A tryptophan on a strand, with a phenylalanine close by, gave this binding site its aromatic character. Next to it lay an alanine-rich helix, and arginines dotted the rim. The target was a winged helix DNA-binding domain-containing protein from Microbacterium, and the binder was a 69-residue miniprotein.

Target sequence: MSDVARFLPLSHRSPDDVTTPDRRAQIAALLALAAPVFDAASSDRRRAFLDEAGLSRDIGGGAALGEVADEIAQGRRRSIRELTAVTRAYLGLPGDRPPLPFDIAGAVALAAGAKAPFARRAAIAGHTVRATDAGWTFGRGPEISASADDIVAFLTGVSDTPPRRTRIS

Starting binder: HYSFFNIFDFAQDVVEEFRKKHGGVSKKNARPELKPFLKSYLKKNRDFPLDEEEIEIVADFLFFLLFGQ

This is the structural model for those sequences.
């Protein structure tokens, strides 16, 4: 809940006014999806995941990722920046992982697209970018495409592979 | 019906309305106009709520859609 008018910073806001997307639930959902790989990983890999996700200071060592998810779901409000960090960590996991939930992928792609280094934005500038599995597009021009995961990975810097030109053949 | 599932449809609709009302605005002058425009659009359409950080991010993305083409 970040709407200044809705927060009434010097007065209590009614619980009925809370209509903000819940980033806590989104982060918790990603952590639940990550848990099988994370819980089986070496201590070095678990620490790398938590550092990338920005969670190493929030959680004591040794906690199962499901416990972390529950604490986040019930804890303080989280930002789209925090969701992006968890998403980067998720995309960095090895092996077969479920695709990002499409609402998470869309939000992070938009945020990363706005904040990506110039070189990455330049790679998609002048193109229509299409997520082949999620069905969304943005921009104008000749179409480039990839899965939603691959677009998010490129825009956040997890991958150096840009979306590719859509071939008609 | 907007949500973060289809946030790009939202962004495209806002960009199209901005072009109609502020066509010809220079790149230098556009960014200061985008944030108030986005806030007004959100009020009118009662779409999904955005926090202040998200509003800044969406406004930056709208600027990219307008001038990064």
């Amino acid at each position: 809940m970040s709407d200044v008018a809705r927060f009434l910073p010097l007065s209590h806001r009614s619980p009925d006014d809370v209509t903000t997307p819940d980033r806590r639930a989104q982060i918790a959902a990603l952590l639940a999806l990550a848990a099988p790989v994370f819980d089986a990983a070496s201590s070095d890999r678990r620490r790398a995941f938590l550092d990338e996700a920005g969670l190493s200071r929030d959680i004591g060592g040794g906690a199962a990722l499901g416990e972390v998810a529950d604490e986040i779901a019930q804890g303080r409000r989280r930002s789209i920046r925090e969701l992006t960090a968890v998403t980067r960590a998720y995309l960095g996991l090895p092996g077969d992982r479920p695709p990002l939930p499409f609402d998470i992928a869309g939000a992070v792609a938009l945020a990363a697209g706005a904040k990506a280094p110039f070189a990455r934005r330049a790679a998609i500038a002048g193109h229509t970018v299409r997520a082949t599995d999620a069905g969304w597009t943005f921009g104008r021009g000749p179409e480039i495409s990839a899965s939603a995961d691959d677009i998010v990975a490129f825009l956040t810097g997890v991958s150096d592979t840009p979306p590719r030109r859509t071939r008609i053949s | 019906h907007y949500s973060f599932f289809n946030i790009f449809d939202f962004a495209q609709d806002v960009v199209e309305e901005f072009r109609k009302k502020h066509g010809g605005v220079s790149k230098k002058n556009a960014r200061p106009e985008l944030k108030p425009f986005l806030k007004s659009y959100l009020k009118k359409n009662r779409d999904f709520p955005l926090d202040e950080e998200e509003i800044e991010i969406v406004a930056d993305f709208l600027f990219f859609l307008l001038f990064g083409q």

Every structure and outcome here was computed, and none was confirmed by experiment.

In the starting model, the binder's first helix laid I7 and F8 against target G106 and L110, with F8 also reaching W136 and F138. Its third helix contributed F61, F64 and L65 for packing, while E53, E54 and D60 paired with target R81, R23 and K115. Each mutant was built on the incumbent, the best design up to that point, and compared with it.

## Mutant 1: I57R

For the I57R mutant, predicted affinity fell below that of the starting design, which stayed the incumbent. I57, in the binder's third helix, had packed against target A111, and the arginine version could not be placed with confidence. A long, positive side chain may fit poorly so near target R81 and K115.

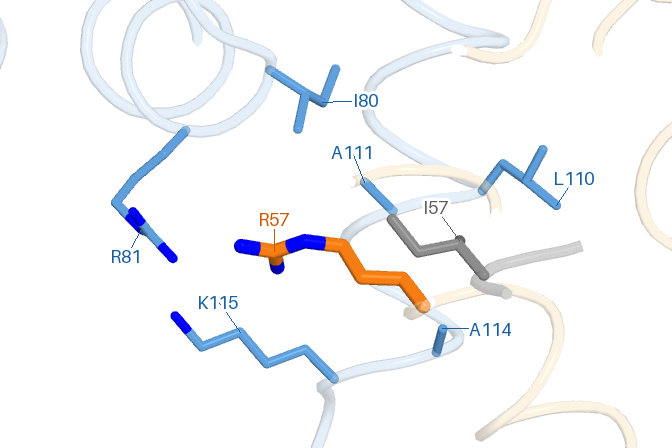
I57R near target A111, R81 and K115, with the old side chain gray, the new one orange and target residues blue. Here and below, any dashes link polar atoms that lie close in one sampled model; only those that persist from model to model count as bonds in the text.

## Mutant 2: G68V

The G68V mutant was expected to bind less tightly than the incumbent and was set aside. G68, at the end of the third helix, had only grazed target A125 and G126. Valine left the binding mode uncertain, perhaps because a side chain that branches next to the backbone sits awkwardly in a helix.

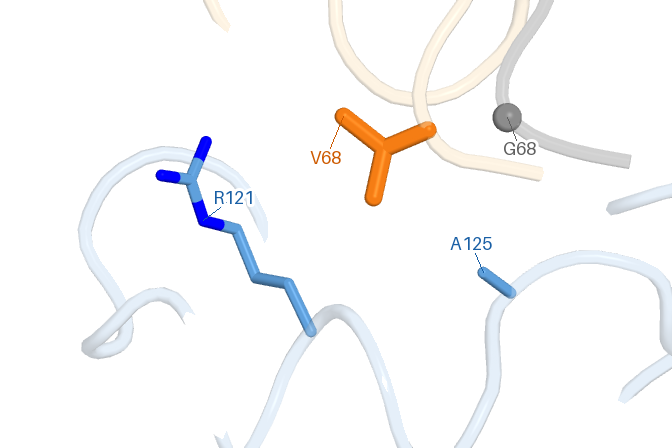
G68V beside target R121 and A125.

## Mutant 3: P49A and F64E

With P49A and F64E, the modelled association deteriorated, and neither was kept. The binder's loop residue P49 had rested on target T19 and T20, and F64 on R121, I124 and A125. No reliable complex emerged. Putting a charge in place of a well-packed ring looked costly, but the two effects could not be separated.

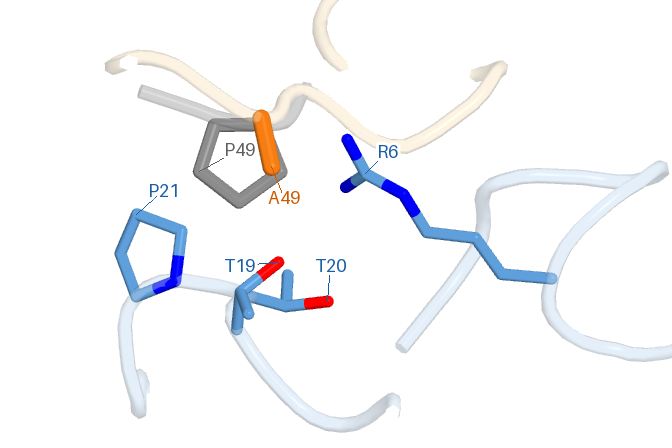
P49A near target T19, T20 and P21, with the mutant laid onto the earlier pose.

## Mutant 4: F4Y, P49V and Q69Y

The F4Y, P49V and Q69Y mutant behaved as an improved binder in the prediction and became the incumbent. The pose shifted, and all three loop positions changed their contacts. Binder F4 had lain against target P21, R23, D103 and A107, whereas Y4 met F102, D103 and W136. V49 had no steady partner. Q69 had touched target G139 and hydrogen-bonded to the R140 backbone, while Y69 packed against F118.

Binder I57 and F61 also picked up target I80 and G113, although the salt bridge from E53 to target R81 opened. New aromatic packing may have helped, but no single mutation could be credited.

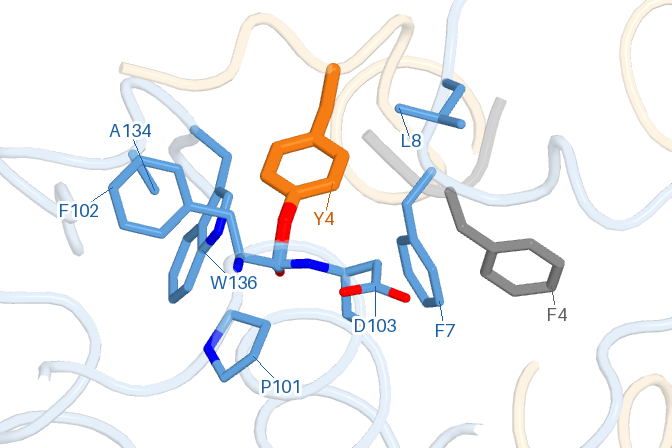
F4Y near target F102, D103 and W136, with the old binder laid onto the new pose.

## Mutant 5: S3E, D51N and D60E

Together, S3E, D51N and D60E were predicted to reduce affinity, and all were discarded. In the binder's loops, S3 had lacked a steady partner and D51 had just brushed target T20. D60, in the third helix, had formed a salt bridge with target K115. Glutamate preserved that charge, yet the mutant found no dependable pose, and the old contacts did not reveal why.

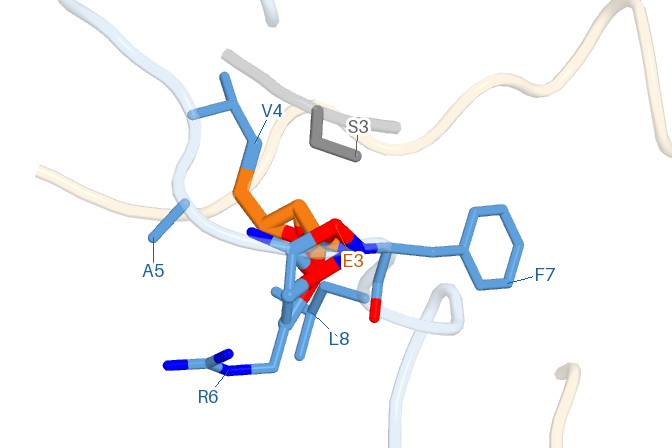
S3E near target R6, F7 and L8.

## Mutant 6: D60I

For the D60I mutant, computed affinity dropped, so the aspartate stayed. Isoleucine could not form the salt bridge to target K115, and the complex became uncertain. In this version of the binder, nonpolar packing apparently did not make up for the lost charge pair.

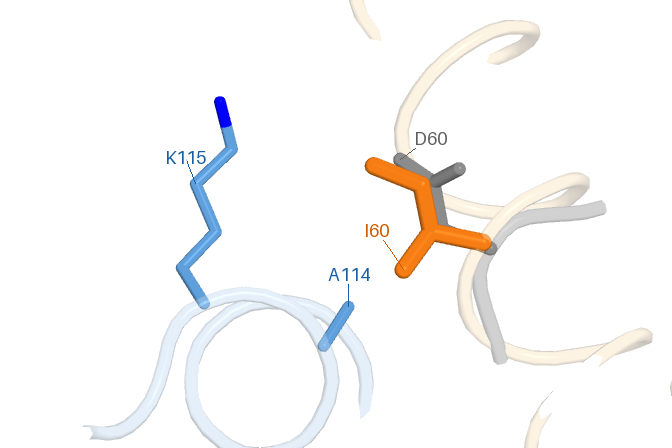
D60I beside target A114 and K115.

## Mutant 7: Q12N and G68E

The Q12N and G68E mutant was expected to bind more tightly and took over as incumbent. In the first helix, Q12 had barely reached target G139, but the shorter N12 hydrogen-bonded to the backbone of T137. E68 replaced a glancing contact at target A125 with a salt bridge to R121.

The pose moved again, bringing binder Y69 against target A125 and G126 and into a hydrogen bond with the I124 backbone, while L65 loosened from target F138. Both mutations supplied a complementary polar partner, so either could have helped.

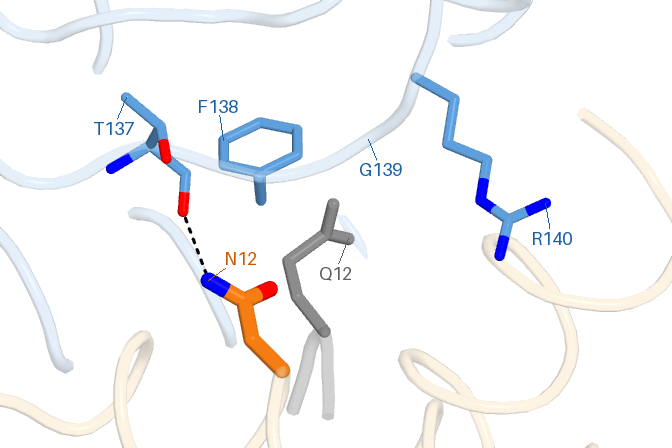
Q12N alongside target T137, F138 and G139.

## Mutant 8: V15R and F61I

With V15R and F61I, the predicted association deteriorated sharply, and the pair was rejected. V15, in the first helix, had made no lasting target contact, whereas F61 had covered target L110, G113 and F138. The mutant could not be positioned reliably. Loss of the ring was the obvious suspect, though this pair alone could not establish it.

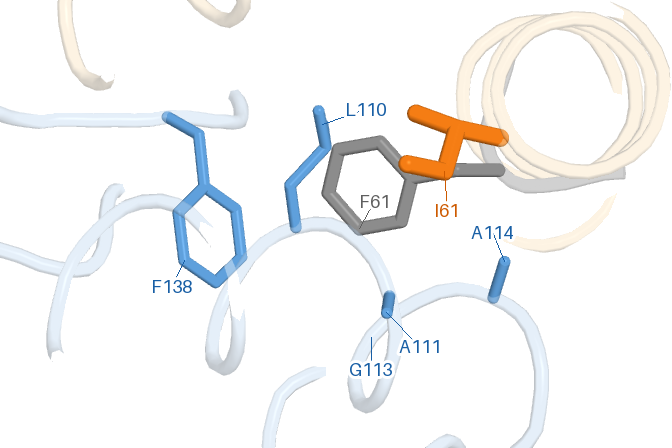
F61I among target L110, G113, A114 and F138.

## Mutant 9: E53V and L65M

The E53V and L65M mutant was modelled as a severely compromised binder and went no further. Both positions lay in the third helix, with E53 against target I80 and L65 skimming F138 and G139. No convincing pose remained. Removing an acid near target R81 may have hurt, but the methionine could also have been responsible.

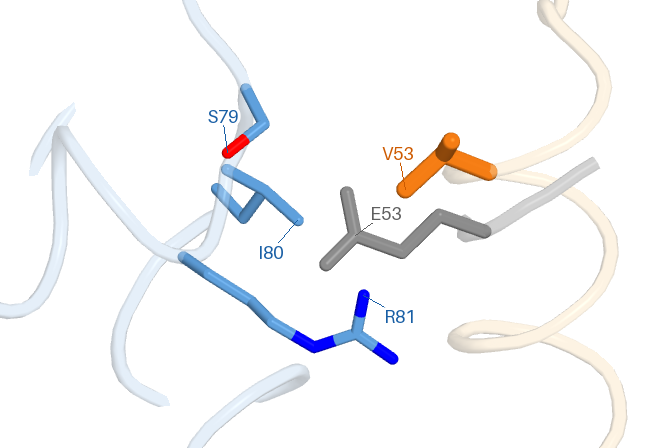
E53V beside target S79, I80 and R81.

## Mutant 10: F5K

F5K was predicted to enhance affinity and joined the incumbent. Neither side chain at this binder loop position held a steady target contact, and neighboring Y4 lost its packing on target D103. The contacts did not explain the gain, although lysine generally tolerates solvent better than an unpaired phenylalanine does.

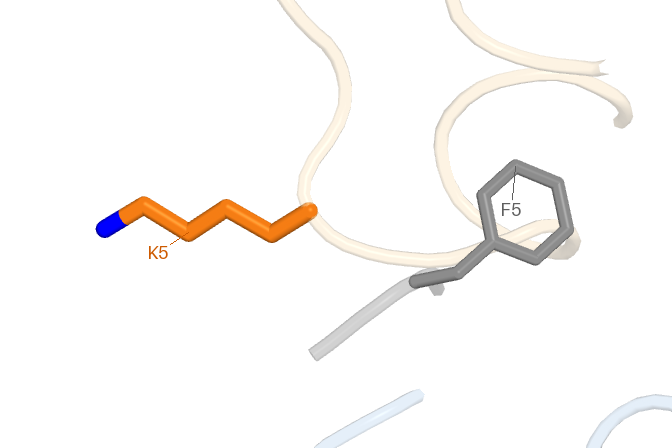
F5K with the old binder laid onto the new pose, and no target residue close enough to be drawn.

## Mutant 11: L65E

For the L65E mutant, modelled affinity declined, and leucine was retained. L65 had only skimmed target F138 and G139, while glutamate packed on the former and hydrogen-bonded to the latter's backbone. However, binder F61 lost target G113 and A114, and Y69 lost its bond to I124. Those losses, or the cost of a charge beside a nonpolar ring, may have outweighed the new contacts.

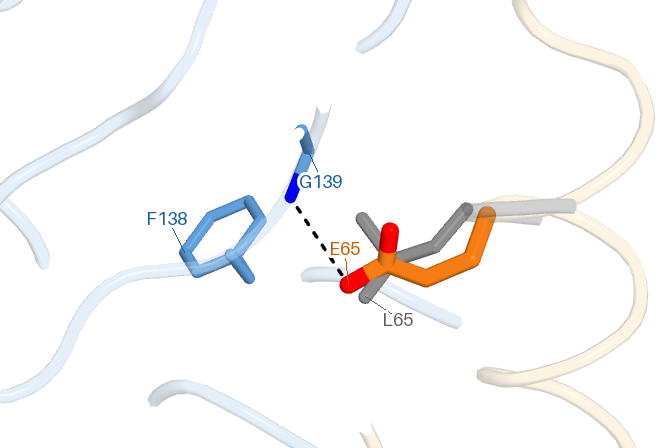
L65E next to target F138 and G139.

## Mutant 12: E68D

The E68D mutant was expected to bind about as well as the incumbent, which kept its place. The shorter acid gave up the salt bridge and barely reached target R121 and A125, while binder D47 gained a backbone hydrogen bond to target T19. Either that compensated, or the salt bridge mattered less than it appeared to.

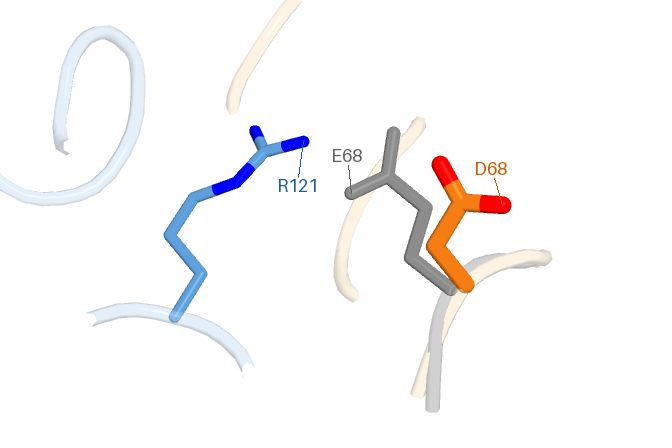
E68D near target R121.

## Mutant 13: K39W

With K39W, the computed association weakened, and the mutation was dropped. Position 39, in the binder's second helix, had no consistent target contact as lysine or as tryptophan, so the interface offered no explanation.

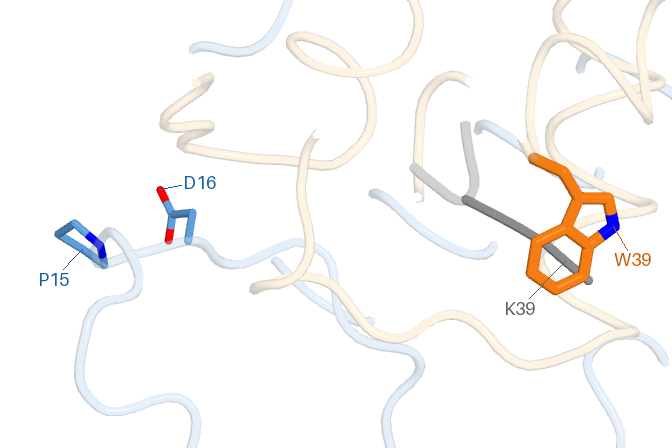
K39W with target P15 and D16.

## Mutant 14: D60I

The D60I mutant behaved as a greatly improved binder in the prediction and became the incumbent. I60 traded the salt bridge with target K115 for packing on A114. Binder F64 also settled on A114, I7 on G106 and L65 on F138, although F64 and Y69 lost contacts around target I124 and A125.

The same mutation had fared worse before Q12N, G68E and F5K were in place. Those changes may have steadied the binder enough for a nonpolar side chain to exploit the small alanine on the target helix.

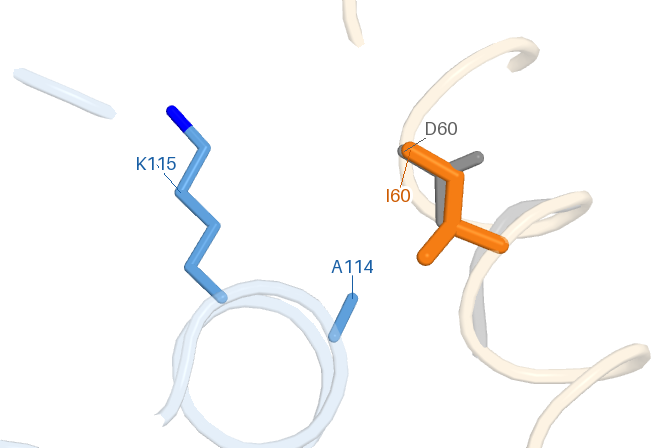
D60I beside target A114 and K115.

## Mutant 15: I57N

I57N was predicted to leave affinity about level and was not adopted. Isoleucine had packed against target A111 and K115, and asparagine kept only A111. Binder E53 gained a salt bridge to K115, while F61 lost target A114. Together with the arginine result, this suggested that a compact, uncharged side chain mattered more here than a strictly hydrophobic one.

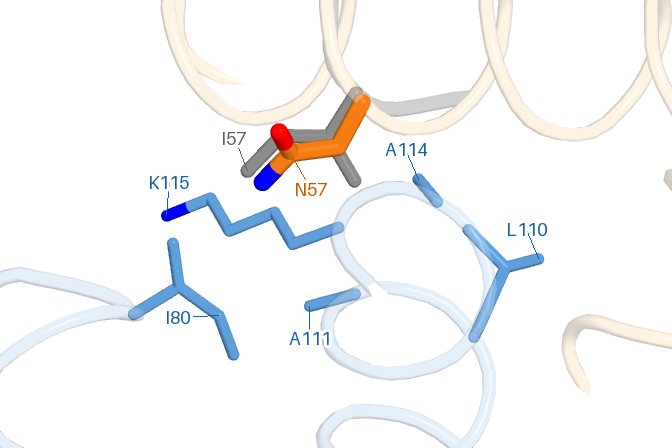
I57N near target A111 and K115.

## Mutant 16: E68K and Y69S

For the E68K and Y69S mutant, predicted affinity fell, leaving the incumbent unchanged. Binder E68 had paired with target R121, and lysine put a like charge there instead. Y69 had by now nestled among target G113, R121, I124 and F138, with hydrogen bonds to the G113 and R140 backbones. Serine made only glancing contacts with the nearby loops. Repulsion and lost packing were both plausible causes.

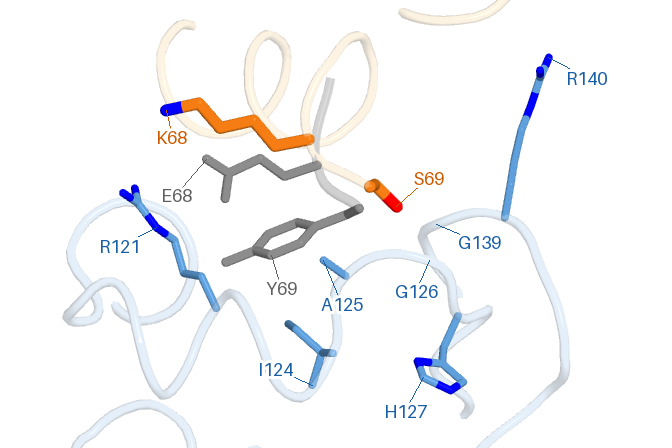
Y69S and E68K near target R121, I124, A125 and R140.

## Mutant 17: F61I

The F61I mutant was expected to bind far less tightly and was rejected. Binder F61 had spanned target L110, G113, A114 and F138, and isoleucine yielded no trustworthy pose. This time the mutation stood alone, implying that hydrophobicity was not enough. A broad, flat ring probably bridged the target's helix and strand better.

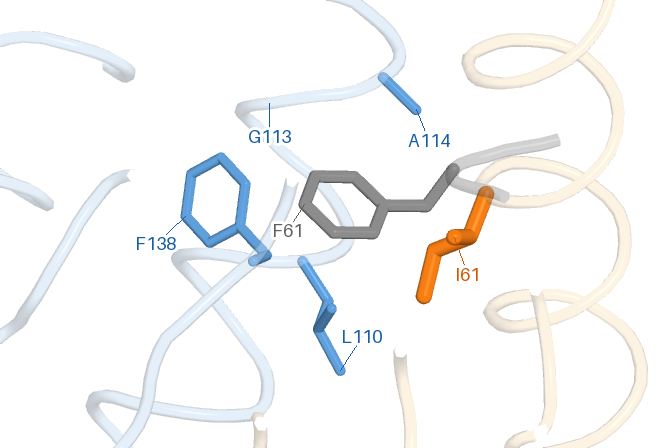
F61I facing target L110, G113, A114 and F138.

## Mutant 18: L50K

With L50K, the modelled association worsened, so leucine remained. This binder loop position had lacked a steady partner, and lysine merely brushed target V18. The pose shifted, pulling binder V49 off target T19, F64 off A114 and L65 off F138, while F64 and Y69 regained contacts around I124. The leucine may have supported the binder's own shape.

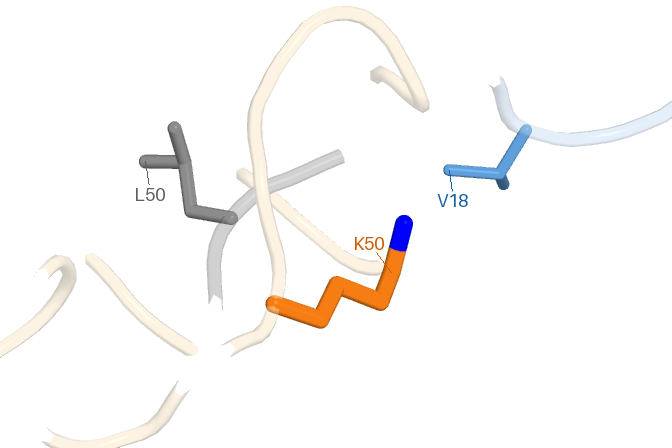
L50K near target V18.

## What this target wants

The best design was mutant 14, which carried F4Y, F5K, Q12N, P49V, D60I, G68E and Q69Y. It had a confidently modelled interface and was predicted to bind far better than the starting design.

Final binder: HYSYKNIFDFANDVVEEFRKKHGGVSKKNARPELKPFLKSYLKKNRDFVLDEEEIEIVAIFLFFLLFEY

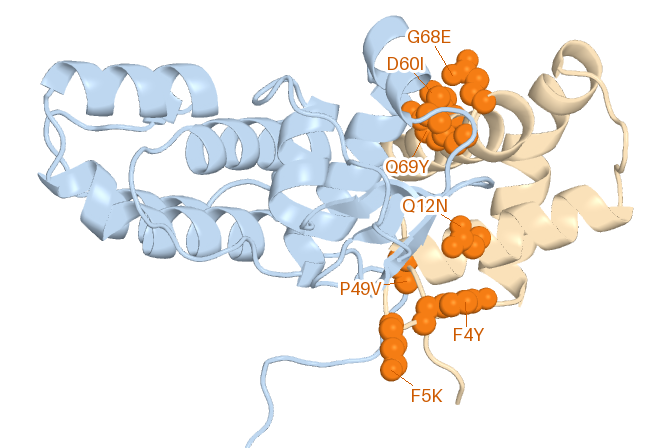
The final complex, with the target pale blue, the binder pale orange and side chains that differ from the start as orange spheres.

The predictions favored a nonpolar center over target L110, A114 and F138. The clearest requirement was phenylalanine at binder position 61, with I7, F8, F64 and L65 packing around it, although the first two were never varied. Isoleucine at 60 helped greatly, but only once other mutations were present. Position 57 accepted a compact, uncharged residue, and tyrosine at 69 filled the space among target G113, I124 and F138.

At the rim, the favored design set binder acids E16, E53, E54 and E68 against target R140, R81, R23 and R121, with N12 bonding to the T137 backbone. Aspartate served about as well at 68, and lysine beat phenylalanine at 5.

The predictions argued against isoleucine at 61, arginine at 57, glutamate at 65 and valine at 68 and, less directly, against lysine facing target R121. They also disfavored K39W and L50K, so even positions without steady target contacts were not free to change.